# A minibinder along the strand of a fungal dehydrogenase

A tryptophan sits near one end of a target β-strand, with helices on either side. The target is a short-chain dehydrogenase/reductase from Aspergillus, possibly one domain of it, and the binder has 65 residues.

Target sequence: MINNAGVSAEADNPRPIWDFSQEIWDKDIALNSTGVFLGCKYASAQMIQQDHVPCGDRDWIVNIISVFGLTGAASIAGYVASKHATMGVTKVAAWDCAPHRIHVNAIYTDTAFISGISGEGRGFVQQLHPFRGLGKPEDVANAAIFLASEENTWVTGIGLPVKGGYTSL

Starting binder: HREVTVTVEVLRVDVNGIPISIFQMTASNDRRKITLLLPVDDPDDPEVRELVRAMLEKLREELSR

Predicted structure:
Amino acid sequence: MINNAGVSAEADNPRPIWDFSQEIWDKDIALNSTGVFLGCKYASAQMIQQDHVPCGDRDWIVNIISVFGLTGAASIAGYVASKHATMGVTKVAAWDCAPHRIHVNAIYTDTAFISGISGEGRGFVQQLHPFRGLGKPEDVANAAIFLASEENTWVTGIGLPVKGGYTSL
Amino acid sequence: HREVTVTVEVLRVDVNGIPISIFQMTASNDRRKITLLLPVDDPDDPEVRELVRAMLEKLREELSR
Repeated sequence: MINNAGVSAEADNPRPIWDFSQEIWDKDIALNSTGVFLGCKYASAQMIQQDHVPCGDRDWIVNIISVFGLTGAASIAGYVASKHATMGVTKVAAWDCAPHRIHVNAIYTDTAFISGISGEGRGFVQQLHPFRGLGKPEDVANAAIFLASEENTWVTGIGLPVKGGYTSL
Repeated sequence: HREVTVTVEVLRVDVNGIPISIFQMTASNDRRKITLLLPVDDPDDPEVRELVRAMLEKLREELSR
């Protein structure tokens, strides 16, 4: 089982806001919001402590957030809230890291490895993707390399949707 | 081709009784460092590991140029 725990639990048992499980909410916040924060904290601290060659931009952090683009969907409050929090963390980390020439960006993806969606739900989500349905690991990796390219001297603090057009159109 | 160091570390954290894991995939050469961060519930999930493998391959290719 792929364990994007918040998404998996909500996909199996979506509930309206008045009946949404606090336990599922806490799992979504822990995985997505707190996980992204801690990852940025540890990675940036490590980069700041290391010596750099004195020229141009040298370090890139890319947060990979395996959170489905069920943006604005009813009955998945924890997932939606935690996704928005990850963008806030990415922006603050980008601001704080910029004086140190460290880029911080995020990728939002719903690749095929997300097992919390049932066969019927998977089919539905695939139909929402104008290119070719759910992406592949290589699609995520290629997007990450684009954001981490040494030619990327000016892009920081963004969230890049890698979803084949889903929710971007 | 440049020499590339690639490491994978799984940071395991308990958040108020909720265990989470963060894959920290780092690649570096003599000029720069890239870190990809992937929070997951289950670091042993085969589909997660396949994503990690794909990202490590691309990181090594990028920094070896």

That tryptophan is target Trp60, and the binder's third strand pairs with its strand through backbone hydrogen bonds. Two other binder strands and a helix cover the flanking target helices. All structures and binding outcomes here are computed, not measured.

Each round mutates the incumbent, the best design so far. Mutated residues are always the binder's, and the partners they touch are the target's.

## The binder's sheet and its neighbours

Problem 1. Valine 15 to leucine, arginine 32 to lysine and lysine 33 to phenylalanine come together. Val15 touches Ala30 and Thr34, Arg32 salt-bridges Glu150, and Lys33 hydrogen-bonds to Gln46 and Gln50. Does predicted affinity gain or lose?

Solution. It loses. Leu15 keeps its partners, but the salt bridge and both glutamine bonds disappear. Those polar losses may be responsible, though no mutation is isolated.

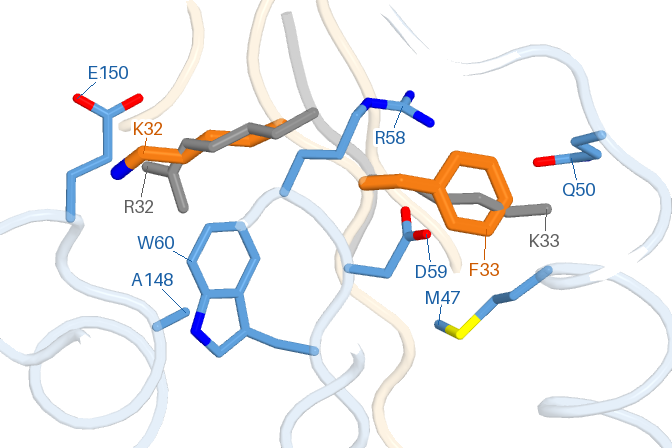
Lysine 33 to phenylalanine and arginine 32 to lysine near target Gln50, Trp60 and Glu150, with old side chains gray, new ones orange and target residues blue. Only one of the repeated predictions is pictured each time, with dashes for its possible hydrogen bonds; only those that persist from model to model count as bonds in the text.

Problem 2. Arg32 also lies against Arg58 and Trp60. Would arginine 32 to tyrosine be a gain or a loss for modelled binding?

Solution. Neither. Tyr32 retains only Trp60, but binder Arg31 takes over the bridge to target Glu150, which may compensate.

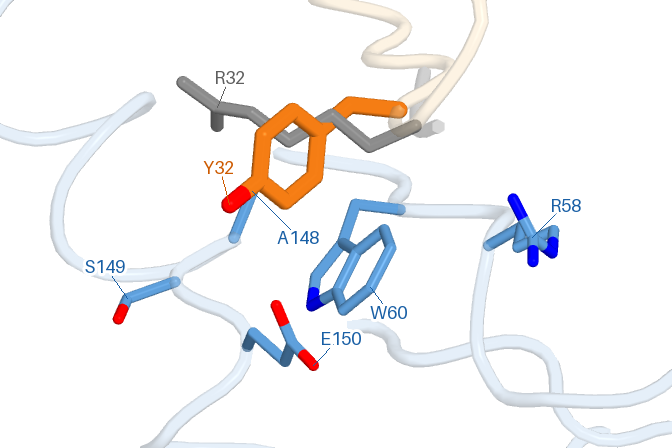
Arginine 32 to tyrosine near target Trp60 and Glu150, with the old binder laid onto the new pose.

Problem 3. Take leucine 11 to aspartate, isoleucine 20 to methionine and glutamine 24 to leucine. Leu11 grazes Tyr42, Ile20 rests on Ala30 and Leu31, and Gln24 hydrogen-bonds to Gln46. Is predicted binding worse than the incumbent's?

Solution. Yes, it is worse. Met20 trades Ala30 for Gly35, Leu24 cannot make the hydrogen bond, and Asp11 adds charge with little contact. Any could contribute.

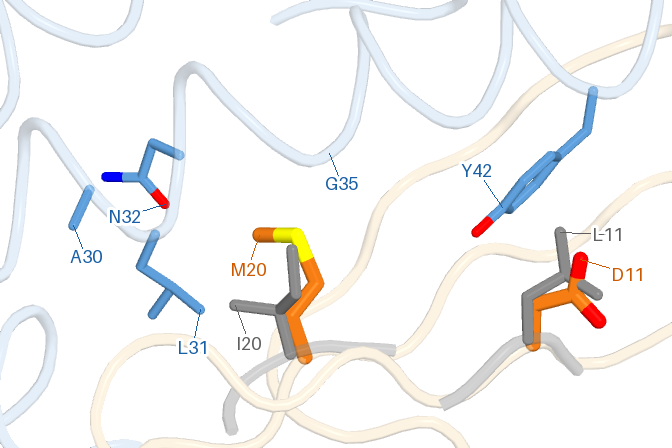
Isoleucine 20 to methionine and leucine 11 to aspartate near target Ala30, Leu31, Gly35 and Tyr42.

Problem 4. Ile22 covers Gly35, Leu38 meets Ile64, and helical Met55 touches Ile64 and Ala141. Describe the change in predicted affinity from isoleucine 22 to leucine, leucine 38 to phenylalanine and methionine 55 to arginine.

Solution. It holds steady. Leu22 loosens, Phe38 keeps Ile64, and Arg55 lies against Pro137 and Val140, perhaps using its hydrocarbon stem much as methionine would.

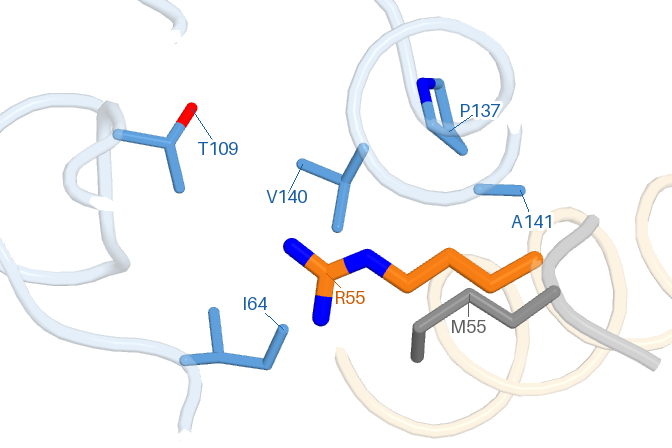
Methionine 55 to arginine near target Ile64, Pro137, Val140 and Ala141.

Problem 5. You could order a variant with leucine 11 to tryptophan, proline 39 to phenylalanine and glutamate 50 to methionine. Pro39 sits on Gly35 and Val36, while Leu11 and Glu50 only brush Tyr42 and Pro137, respectively. Should you expect better or worse binding?

Solution. Much worse, by prediction. Trp11 engages Tyr42 and Phe39 reaches Gly39 and Asn63, but the binder's second strand slips off several partners. The added bulk may disturb the sheet's fit.

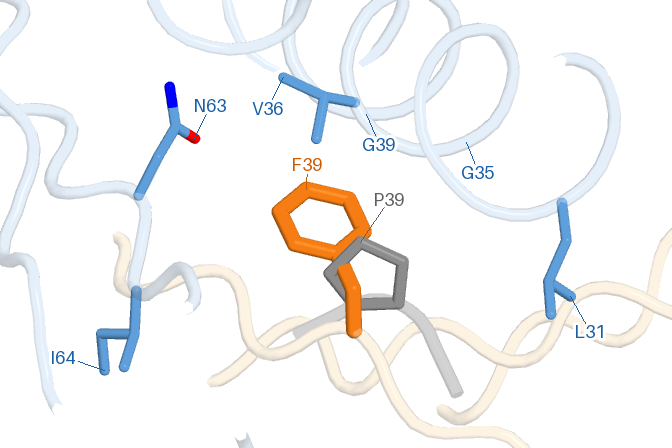
Proline 39 to phenylalanine near target Gly35, Val36, Gly39 and Asn63.

Problem 6. Ile18, on the second strand, spans Asp26, Lys27 and Ala30. Does isoleucine 18 to leucine gain or lose predicted affinity?

Solution. It loses. Leu18 keeps only Ala30. Isoleucine branches closer to the backbone, which probably suits both the strand and this helix surface.

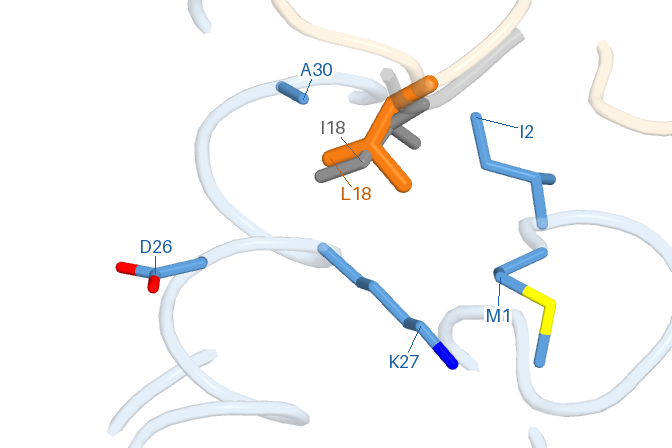
Isoleucine 18 to leucine near target Asp26, Lys27 and Ala30.

Problem 7. Pro39 rests on Gly35 and Val36 at the end of the third strand. Would proline 39 to leucine be a predicted gain or loss?

Solution. A loss. Leu39 keeps Gly35 but gives up Val36. As round 5 also suggests, a compact, rigid residue seems to fit best here.

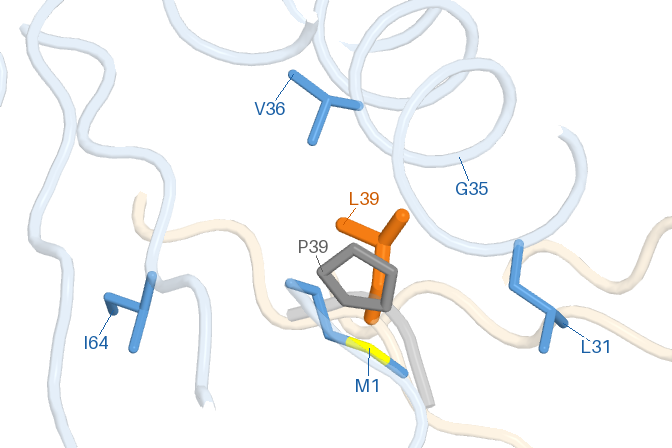
Proline 39 to leucine near target Leu31, Gly35 and Val36.

Problem 8. Consider isoleucine 20 to glutamine, glutamate 50 to proline and leucine 59 to lysine. Ile20 covers Ala30 and Leu31, Glu50 skims Pro137, and Leu59 meets Ile145. Is modelled binding worse?

Solution. Yes, far worse, and no reliable complex emerges. Two hydrophobic contact residues turn polar and proline may disrupt the helix, but these causes cannot be separated.

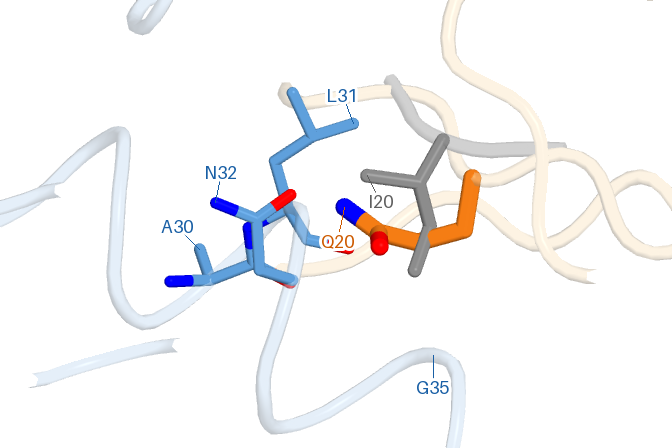
Isoleucine 20 to glutamine near target Ala30, Leu31 and Gly35.

## Around target Trp60

Problem 9. Arg32 contacts Trp60 and Glu150, Pro39 covers Gly35 and Val36, and loop residue Asp42 grazes Asn3. What happens to predicted affinity with arginine 32 to proline, proline 39 to glutamate and aspartate 42 to alanine?

Solution. It falls sharply, leaving the binder's placement uncertain. Proline could distort the pairing strand, and glutamate could bring charge into a nonpolar spot.

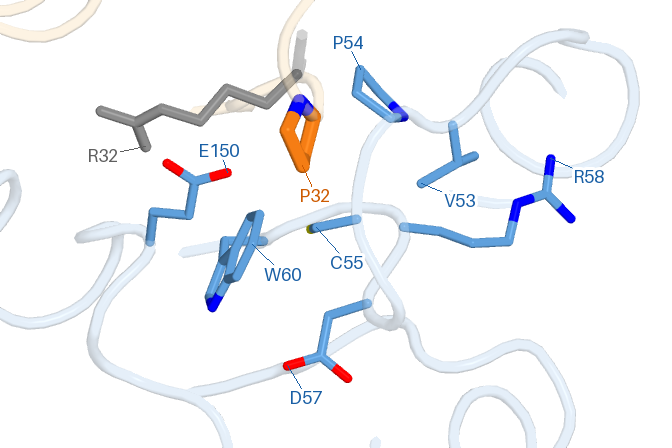
Arginine 32 to proline near target Arg58, Trp60 and Glu150.

Problem 10. Lys33 hydrogen-bonds to Gln46 and Gln50 and touches Met47. Before ordering lysine 33 to arginine, would you expect better or worse binding?

Solution. Better; predicted binding improves, and this becomes the incumbent. Arg33 gives up those contacts, keeps the backbone pairing and salt-bridges Asp59. Its broad, charged tip probably reaches that carboxylate more readily.

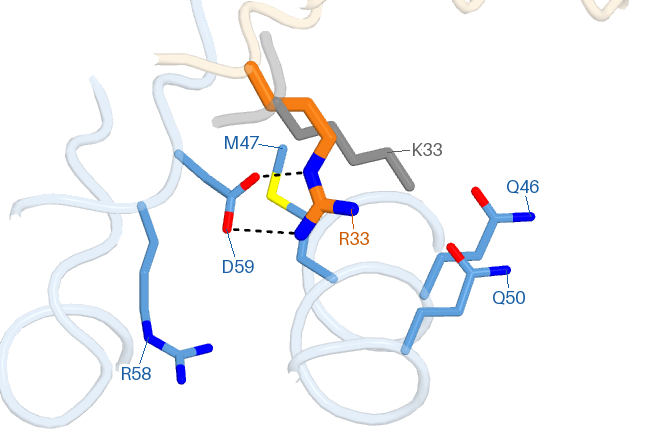
Lysine 33 to arginine near target Gln46, Met47, Gln50 and Asp59.

Problem 11. In the incumbent, Arg32 touches Trp60 and Glu150, Leu36 covers Val62 and Ile64, and Glu47 brushes Arg122. Do arginine 32 to phenylalanine, leucine 36 to isoleucine and glutamate 47 to glutamine gain or lose predicted affinity?

Solution. They lose heavily. Ile36 drops Val62, although Phe32 keeps its neighbours and Gln47 hydrogen-bonds to Arg122. The contacts do not explain so large a fall.

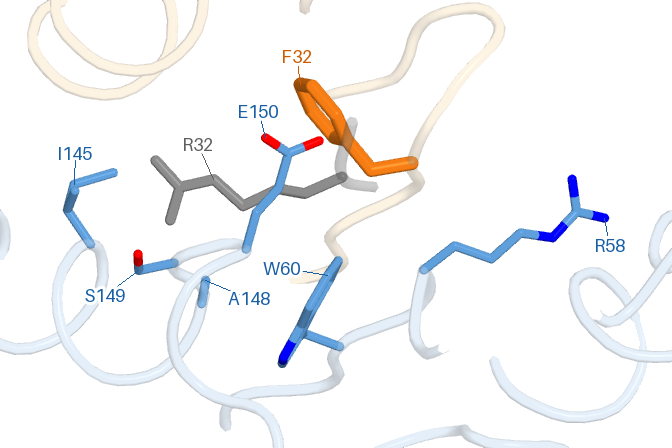
Arginine 32 to phenylalanine near target Arg58, Trp60 and Glu150.

## The binder's tail and strand faces

Problem 12. Terminal Arg65 has no lasting target contact. Would arginine 65 to glutamine be a predicted gain or loss?

Solution. Neither. Gln65 also stays clear of the target, so the lost charge probably matters little.

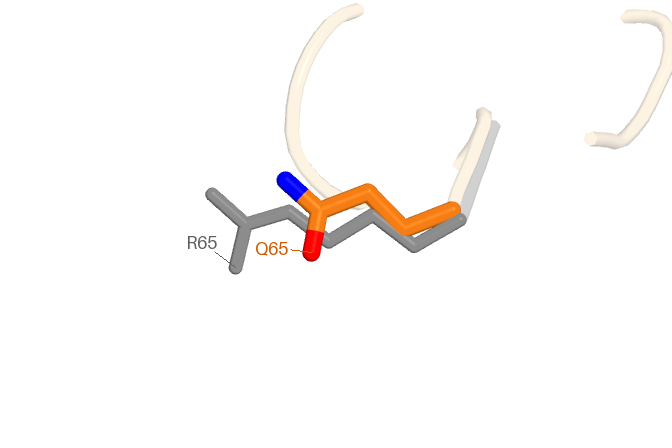
Arginine 65 to glutamine, with no target residue close enough to draw.

Problem 13. Glu9 grazes Gln46, Leu11 touches Tyr42, and Ile20 covers Ala30 and Leu31. Is predicted binding worse after glutamate 9 to tyrosine, leucine 11 to tyrosine and isoleucine 20 to tryptophan?

Solution. Yes. Tyr9 finds no stable partner, Tyr11 keeps Tyr42, and Trp20 shifts to Asn32. Binder Ile18 also leaves Asp26 and Ala30, suggesting that the rings fit this face poorly.

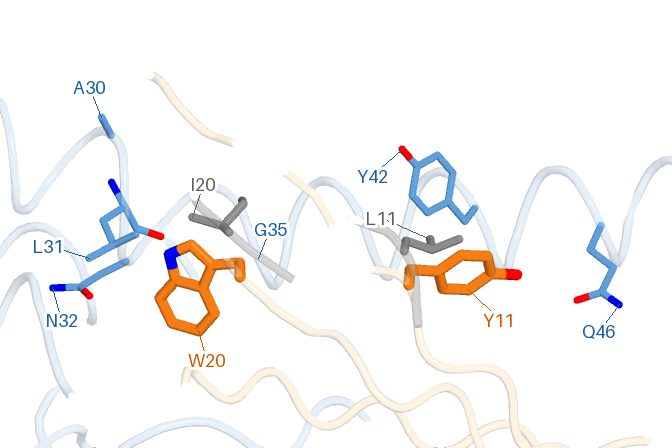
Isoleucine 20 to tryptophan and leucine 11 to tyrosine near target Ala30, Leu31, Asn32 and Tyr42.

Problem 14. Leu36, midway along the pairing strand, covers Val62 and Ile64. Describe the change in predicted affinity from leucine 36 to phenylalanine.

Solution. It falls. Phe36 keeps both partners and adds Ala144, while binder Ile18 loses Asp26. The local contacts offer no clear explanation.

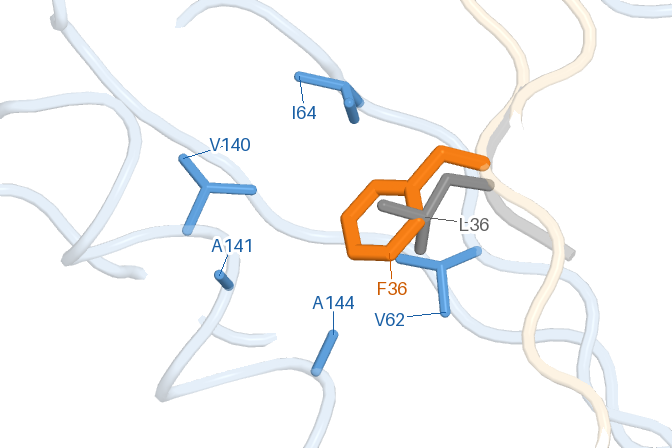
Leucine 36 to phenylalanine near target Val62, Ile64 and Ala144.

Problem 15. Another candidate combines leucine 11 to threonine, threonine 35 to valine and leucine 36 to phenylalanine. Leu11 touches Tyr42, Thr35 pairs with Trp60 and Val62 through its backbone, and Leu36 covers Val62 and Ile64. Is predicted binding better or worse?

Solution. Better, and all three mutations enter the incumbent. Thr11 keeps Tyr42, Val35 adds Met47 while preserving the pairing, and Phe36 meets Val62, Ala144 and Ile145. Replacing threonine's hydroxyl with a methyl plausibly suits Met47. Since Phe36 alone scores worse, the gain seems to need one or both companions, but neither is tested separately.

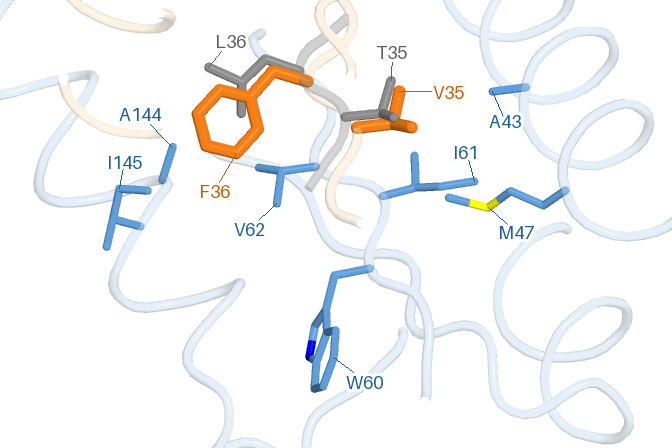
Threonine 35 to valine and leucine 36 to phenylalanine near target Met47, Val62, Ala144 and Ile145.

## The binder's helix

Problem 16. Ala54 rests on Pro137. Does alanine 54 to valine gain or lose predicted affinity?

Solution. Neither, so alanine stays. Val54 adds Glu138, but a charged neighbour probably offers little to a hydrophobic side chain.

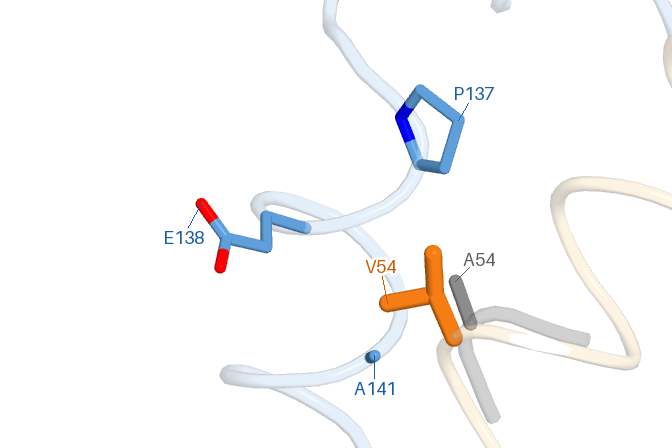
Alanine 54 to valine near target Pro137, Glu138 and Ala141.

Problem 17. Glu47 skims Ala112 and Phe113. Would glutamate 47 to aspartate be a predicted gain or loss?

Solution. Neither, and glutamate stays. Asp47 touches Ile2 instead, apparently swapping one peripheral contact for another.

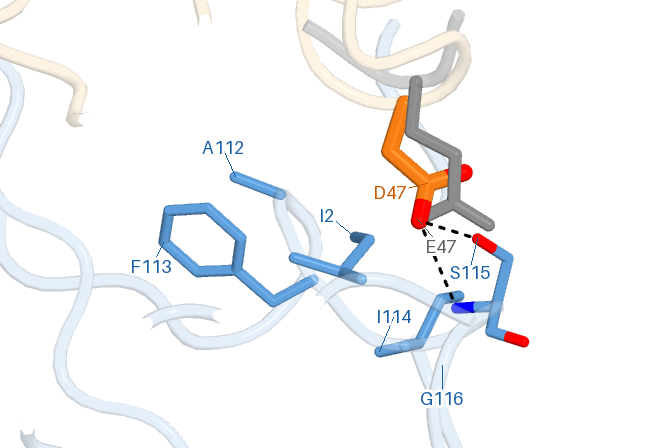
Glutamate 47 to aspartate near target Ile2, Ala112 and Phe113.

## What the target wants

The best design comes from round 15, carrying Thr11, Arg33, Val35 and Phe36. It has a confidently modelled interface and far better predicted binding than the start.

Final binder: HREVTVTVEVTRVDVNGIPISIFQMTASNDRRRIVFLLPVDDPDDPEVRELVRAMLEKLREELSR

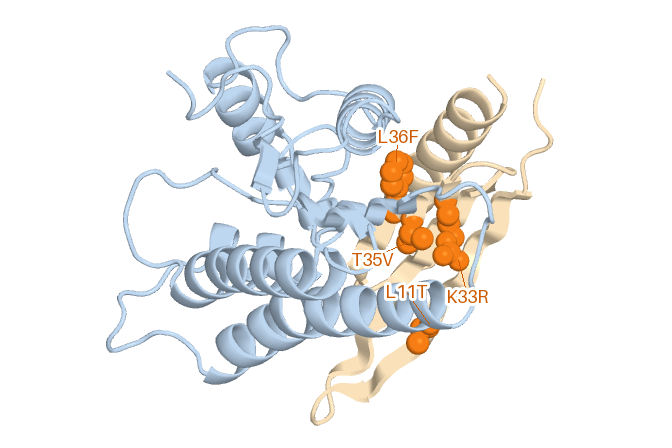
The final complex, with the target pale blue, the binder pale orange and side chains that differ from the start as orange spheres.

The predictions favor an intact third strand, with binder residues 33, 35 and 37 pairing along target Trp60 to Ile64. They favor arginine at 33 for target Asp59, and valine at 35 with phenylalanine at 36, a combination tested only alongside Thr11. Position 32 accepts tyrosine when binder Arg31 covers target Glu150.

Against the target helix spanning Asp26 to Gly39, the predictions favor binder Ile18 and Pro39, and less directly Ile20, which is only ever changed in combination. On the other flank, the best design keeps hydrophobic Leu51, Met55 and Leu59 against the target surface from Pro137 to Ile145. The substitutions tried singly at 47, 54 and 65 change little.

The predictions discourage bulky replacements at 20 and 39, polar residues in place of Ile20 or Leu59, and new prolines in the pairing strand or helix, though most of that evidence comes from combined mutations.